# Swapping side chains on a nanobody against a DUF19 protein

The target is a DUF19 domain-containing protein from Araneus ventricosus.

Target sequence: MVVIYGFSMDPESLNIYYDCYNFGNCVSDGQSHQKLQHCISNVTAQDLEEAYQYVNGGFFKYKSSDEVDAVKEYCSYKGQQKRDAFDETLNGVLSYKMKVCASSQEQDQCTRFKKALNCFFPILEEFHEQGKC

Starting nanobody binder, numbered sequentially along its chain: QVQLVESGGGSVQAGGSLRLSCAASGYTIRDAEVAWFRQAPGKGDERVAVIIPRFGFTNYADSVKGRFTISQDNAKNTVYLQMNSLKPEDTALYYCASELLGDLSPNSINWGQGTQVTVSS

The two are predicted to dock like this:
């Protein structure tokens, strides 16, 4: 069986991911948020903290001290500021994933992040197909 | 088929400069993240610089900040590492790696074979 992994980085797809991420994390009816949170259960709290510090250190500078507060801060943004935060954070998360996947010492982290991302993006596409975003 | 070929390594005295190249074929580097790594004898791999050409983003390890510069030439499908003020502790095998943005497959990273840099006192 051939399994296709990944997601598209073309502008149309990025717009969908932006809108649907905002729906699932900032606006949603609870069930949609819970679906995304289930994907996050593939990574540990330490994984999330390390990725957050990596993003904050070189990609997008959140004022928050941790990932949970950073999501609240993100959801308070509007307009171009919010879009920039989304794009730059996504770039940082993907760069963190490459960093750990390139390290022979961090292959467990690599596997966990790939599982989380492979869970996460199809759900955003599902929200879009359902008209929620 | 994807290939990354490094060049530009060699021997140089402390304080000198070298420019490494990572030429890509089989895909467009604009759609990838590209990183330079180094491995010194008896040490683990260190990621020294990263570039995401699509967004003009760069980042550096603290050990090389201010001395090394990563850049790209999208028309030549090539990423460069300019290394200035070289020190003996910069002696290592330098190699590049790339990964298409959004690729989450098990073998998503492409590796070069590396180019040796030796910095003498």

All structures and outcomes here are computed predictions, plausible but unverified by measurement.

## Trial 1

How would E33S, S98I and S105I change the binder's engagement with the target?

Prediction: They weaken it greatly, so the starting design remains the running best. Binder E33 originally hydrogen-bonds to target S95 and rests against M98, which binder S98 grazes. Binder S105 touches target Y5 and hydrogen-bonds through its backbone to K114. Serine may be too short, or the isoleucines too bulky, but the variant cannot be placed reliably.

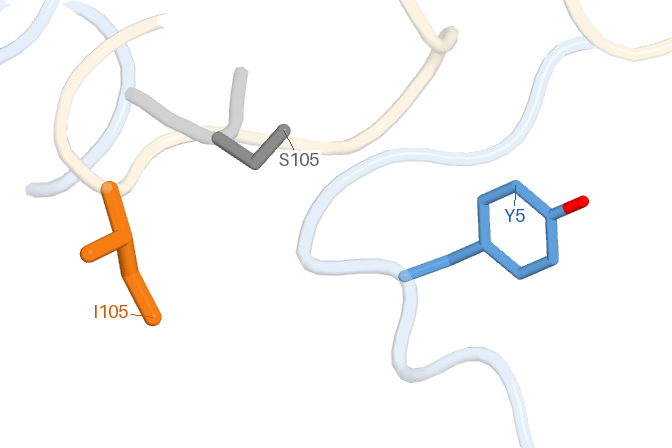
S105I beside target Y5, with the old side chain gray, the new one orange and the target blue. Dashes in these pictures mark polar contacts in a single prediction; some don't hold up in repeat predictions, and the text doesn't count them.

## Trial 2

What do F57M, N59Y and E99V do to the strength of the complex?

Prediction: They weaken it severely. In the running best, binder F57 lies against target G58 and F59, binder N59 brushes G58, and binder E99 forms a salt bridge with target K97. Losing a ring and a charge could matter, though the new contacts are uncertain.

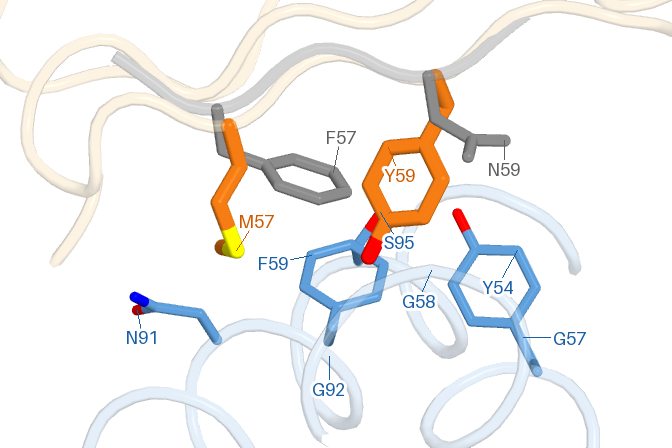
F57M and N59Y overlaid on the earlier pose, near target G58, F59 and N91.

## Trial 3

Is the F57V, D103W variant predicted to strengthen or weaken binding?

Prediction: It weakens binding greatly. Valine offers the target's G58–F59 loop less surface than phenylalanine. Binder D103 hydrogen-bonds to target K97 through its backbone, which a bulky tryptophan might displace. No dependable pose emerges to test either idea.

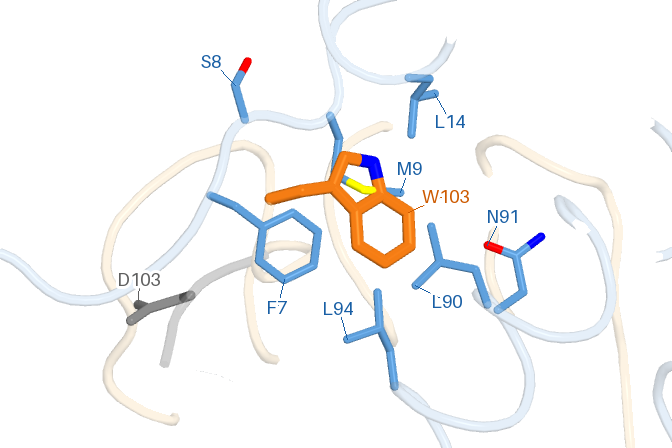
D103W overlaid on the earlier pose, near target F7, M9 and L94.

## Trial 4

How would E33P, R54I and G102T change engagement?

Prediction: They weaken it sharply. All three original binder residues make hydrogen bonds: E33 to target S95, R54 to the backbone of target M9, and G102 backbone to backbone with target F7. Proline and isoleucine lack polar side chains, and threonine may restrict the CDR3 loop, but the variant's placement is unresolved.

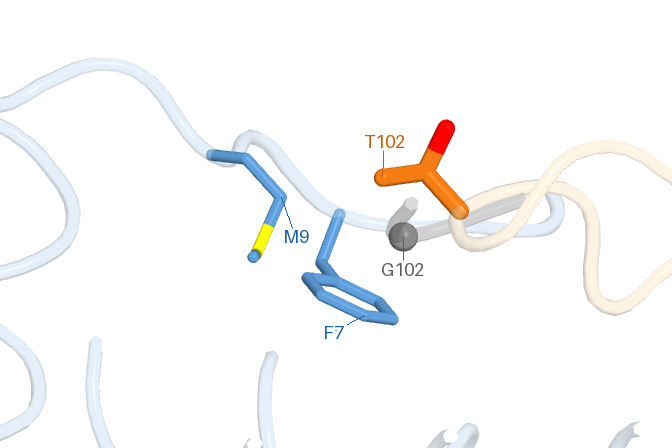
G102T beside target F7 and M9.

## Trial 5

What do F57L, E99Q and P106L do to the strength of the complex?

Prediction: They make it far weaker. Leucine removes the binder's ring beside target F59, glutamine cannot keep the salt bridge to target K97, and P106L replaces a rigid residue resting on target Y5. With no trustworthy new pose, any of these could be responsible.

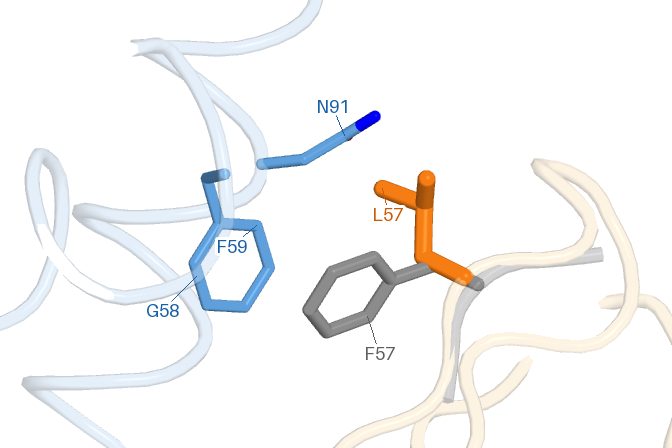
F57L overlaid on the earlier pose, near target G58, F59 and N91.

## Trial 6

Is the S98G, S108D variant predicted to strengthen or weaken binding?

Prediction: It weakens binding greatly. Binder S98's light touch on target M98 disappears, as does binder S108's hydrogen bond to target K114. Aspartate could in principle pair with that lysine, yet neither new residue holds a lasting contact. The binder shifts, and its F57 leaves target G58.

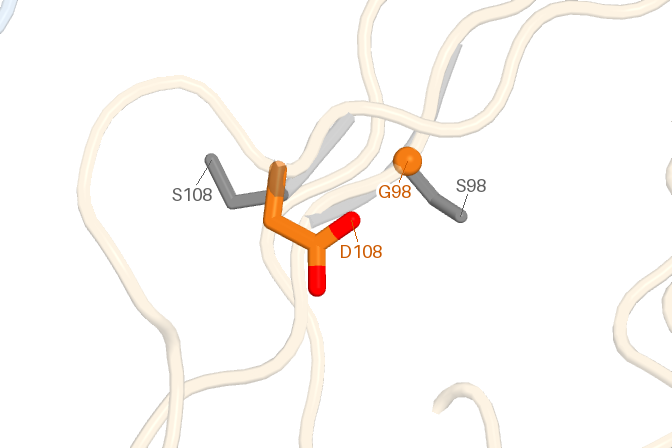
S108D and S98G, with the old binder overlaid on the new pose and no target residue close enough to draw.

## Trial 7

How would V50W, D103Y and S108D change engagement?

Prediction: They weaken it severely. Beforehand, binder V50 skims target S95, while binder D103 and S108 hydrogen-bond to target K97 and K114 respectively. Two large rings may crowd the interface, although the variant's position is too uncertain to tell.

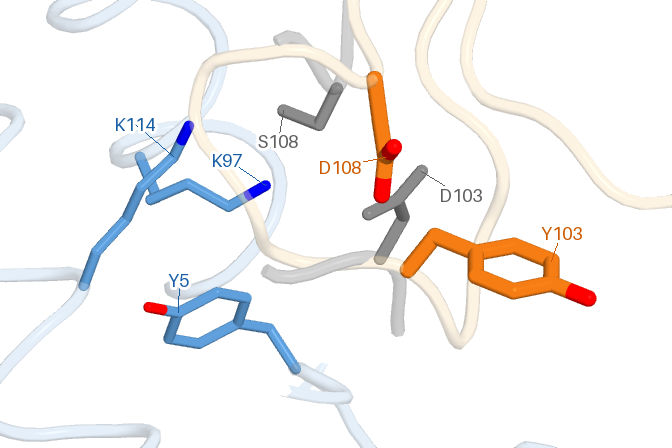
D103Y and S108D overlaid on the earlier pose, near target Y5, K97 and K114.

## Trial 8

What do F57G, E99D and L101I do to the strength of the complex?

Prediction: They weaken it greatly. Glycine removes the side chain lying against target G58 and F59. The other swaps are subtler, shortening the acid paired with target K97 and reshaping the hydrophobic side chain on target M9. No reliable structure shows which matters.

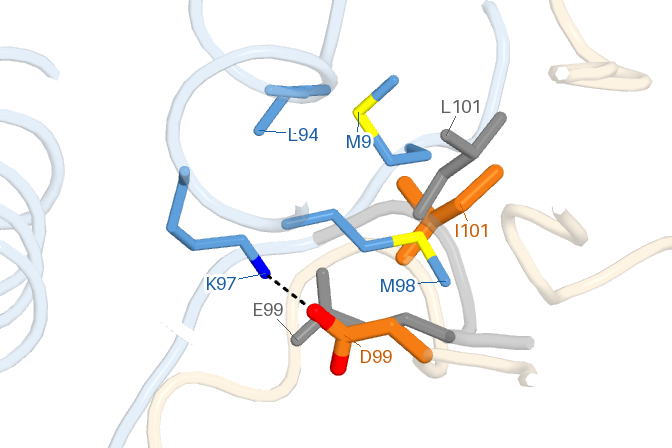
E99D and L101I beside target M9, L94, K97 and M98.

## Trial 9

Is the V34I, R54I variant predicted to strengthen or weaken binding?

Prediction: Neither; binding stays about the same, and the starting design remains the running best. Binder position 34 has no persistent target contact before or after. Binder I54 gives up arginine's hydrogen bond and only grazes target M9, suggesting that bond is dispensable. Binder F57 also loses target G58, and binder I109 loses target M98.

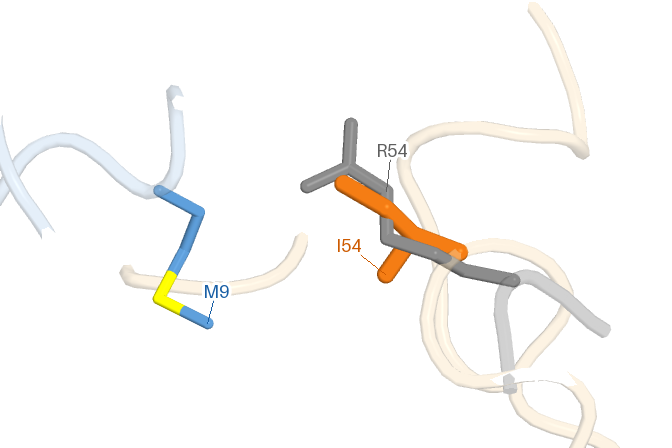
R54I beside target M9.

## Trial 10

How would E33N, V34F and R54P change engagement?

Prediction: They weaken it sharply. Binder N33 still touches target M98 but loses the hydrogen bond to S95, while binder F34 and P54 make no stable target contact. Binder A35, I52 and F55 gain contacts with target M98, N91 and D87 respectively. These apparently cannot offset the losses, which include binder D103's backbone bond to target K97 and binder F57's contact with target G58.

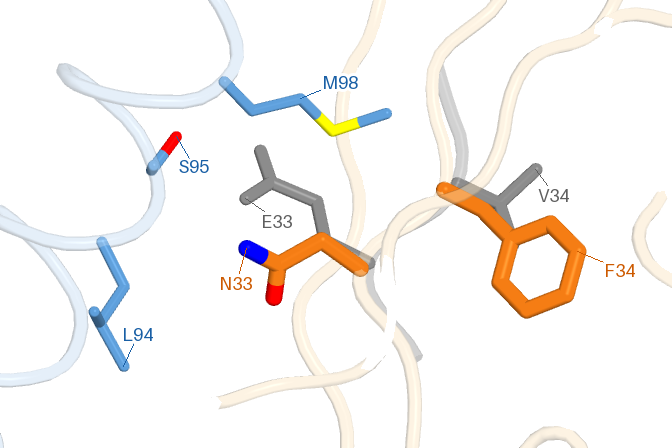
E33N and V34F with target L94, S95 and M98.

## Trial 11

What do E33I and E99D do to the strength of the complex?

Prediction: They strengthen it, and both swaps enter the running best. Binder I33 trades the hydrogen bond to target S95 for contact with L94 while keeping M98, a nonpolar helical patch that plausibly suits isoleucine. Binder D99 retains the salt bridge to target K97 and the contact with M98.

The pose shifts: binder I52 meets target L94, binder R54 settles against target M9, and binder R47 hydrogen-bonds to target S95's backbone. Binder F55 leaves target N91, and binder F57 leaves target G58 and F59. Neither swap can be credited alone.

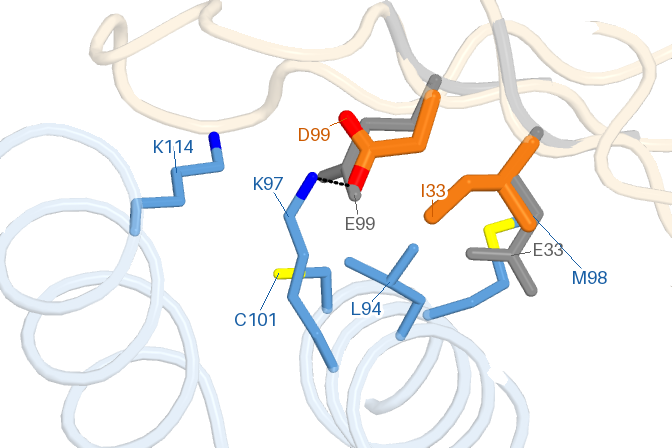
E33I and E99D near target L94, K97 and M98, with the old binder overlaid on the new pose.

## Trial 12

Is the T58L, D99W, S108D variant predicted to strengthen or weaken binding?

Prediction: It weakens binding greatly. In the running best, binder T58's backbone hydrogen-bonds to target N91, while binder D99 and S108 engage target K97 and K114. Tryptophan removes the salt bridge and may not fit against the helix, but the new arrangement is unclear.

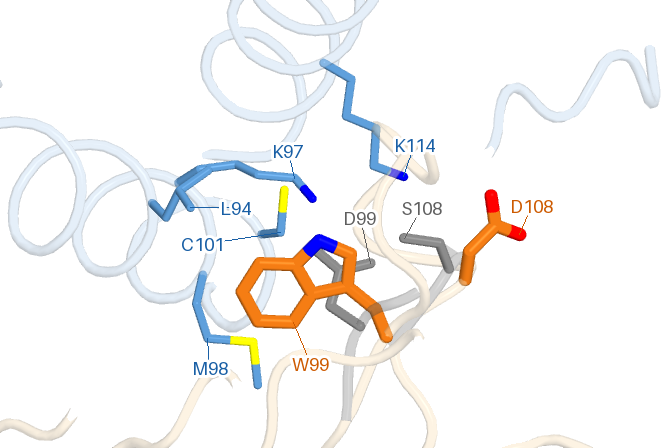
D99W and S108D overlaid on the earlier pose, near target K97, M98 and K114.

## Trial 13

How would R54I, D99G and I109V change engagement?

Prediction: They strengthen it, and all three join the running best. Binder I54 loses the hydrogen bond to target M9 but lies against both M9 and P11. Binder G99 gives up the salt bridge and merely brushes target M98. Binder V109 keeps target C101 and A102 and adds M98.

Elsewhere, binder R47 and V50 gain target F59, and binder N59 moves its hydrogen bond from target N91 to G58's backbone. Binder I33 loses target L94, and binder R47 loses its bond to target S95. A better nonpolar fit may outweigh the lost polar contacts, though no single swap is isolated.

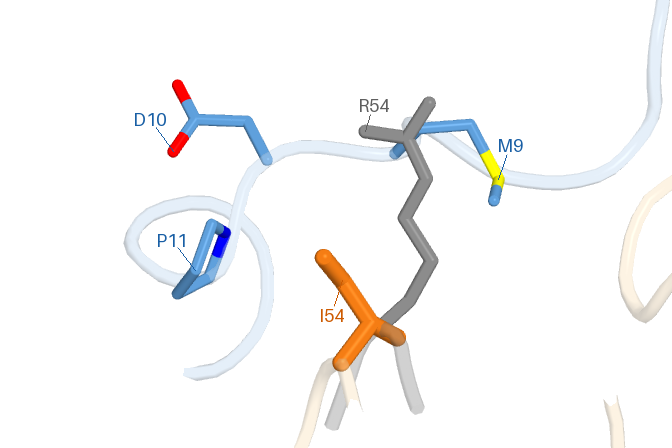
R54I beside target M9, D10 and P11.

## Trial 14

What do N59P and L104I do to the strength of the complex?

Prediction: They make it far weaker. Proline cannot reproduce binder N59's hydrogen bond to target G58 and may distort the backbone. Binder L104 nestles against target K97 and M98, where isoleucine's earlier branching may fit poorly. Without a settled pose, both explanations are tentative.

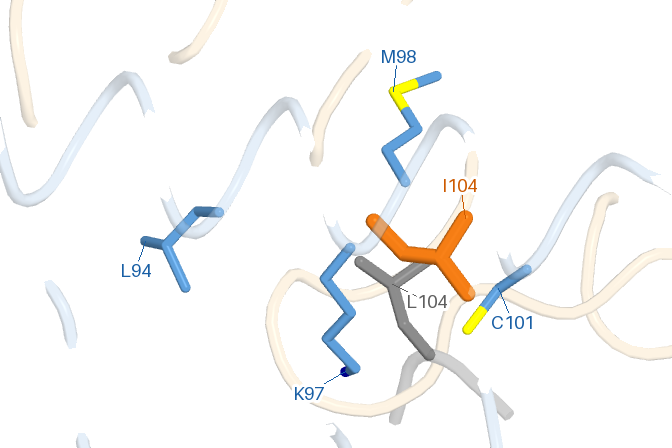
L104I beside target L94, K97, M98 and C101.

## Trial 15

Is the G99D, G102T variant predicted to strengthen or weaken binding?

Prediction: It weakens binding, so both glycines stay. Binder D99 restores the salt bridge to target K97, and binder T102 presses on target F7, which glycine only skims. Binder F55 gains target M9, Y17 and L90. However, binder R47 and V50 lose target F59, and binder L101 loses target F7, suggesting that the local gains cost a better overall fit.

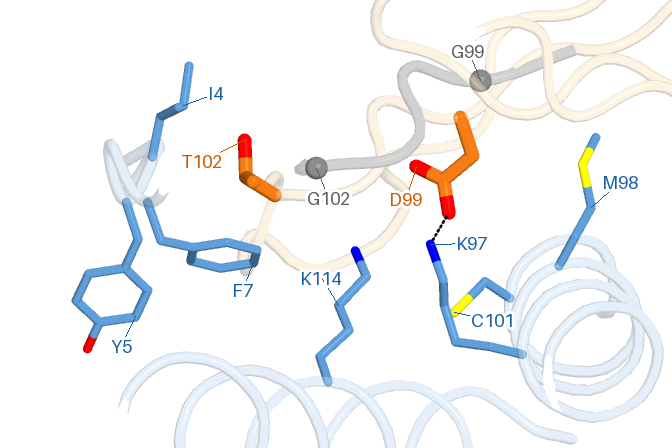
G102T and G99D near target F7, K97 and M98.

## Trial 16

How would A35W and L104E change engagement?

Prediction: They weaken it severely. Binder A35 and L104 both sit against target M98, and L104 also meets target K97. Tryptophan may overfill alanine's space, and glutamate may bury a charge beside methionine, though the variant has no credible placement.

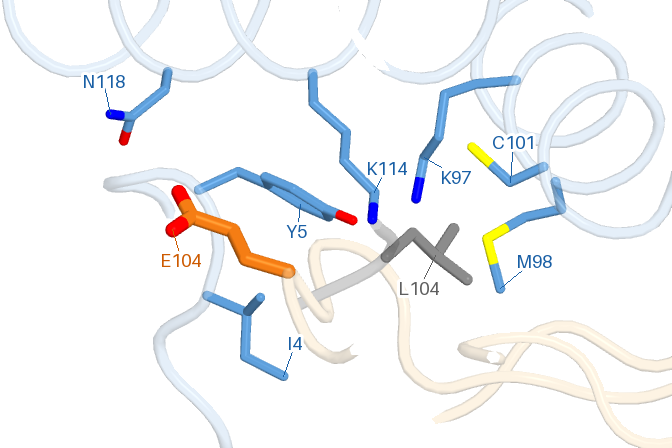
L104E near target K97, M98 and K114.

## The overall best

The best design comes from trial 13 and carries E33I, R54I, E99G and I109V relative to the start. It is predicted to bind far better than the starting design, with a confidently modelled interface.

Final sequence: QVQLVESGGGSVQAGGSLRLSCAASGYTIRDAIVAWFRQAPGKGDERVAVIIPIFGFTNYADSVKGRFTISQDNAKNTVYLQMNSLKPEDTALYYCASGLLGDLSPNSVNWGQGTQVTVSS

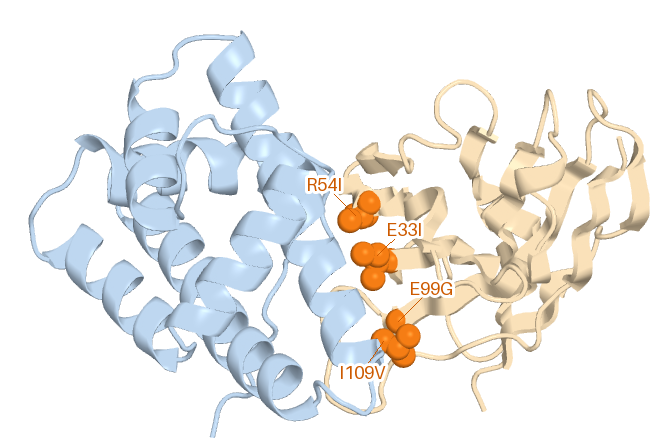
The whole final complex, with the target pale blue, the binder pale orange and side chains that differ from the start as orange spheres.

## What this target wants

The predictions favor nonpolar coverage of the target helix bearing L94, M98 and A102. Binder I33, A35, L104 and V109 surround M98 with small or medium aliphatic side chains. Binder I52, F55 and L101 cover L94, and binder W111 meets A102.

Around that core, they favor hydrophobic binder I54 against target M9 and P11, and aromatic binder F57 against target L14, D87, L90 and N91. Binder R47, V50 and N59 contact target F59, with polar R47 and N59 also hydrogen-bonding to target Y54 and G58. Glycine serves at binder position 99, so a salt bridge to target K97 appears optional.

The predictions disfavor variants with large aromatics at binder positions 34, 35, 50, 59, 99 or 103, prolines at 33, 54 or 59, replacements for F57 or L104, or the swaps G102T and S108D. Every trial combines swaps, so these cautions describe patterns rather than isolated effects.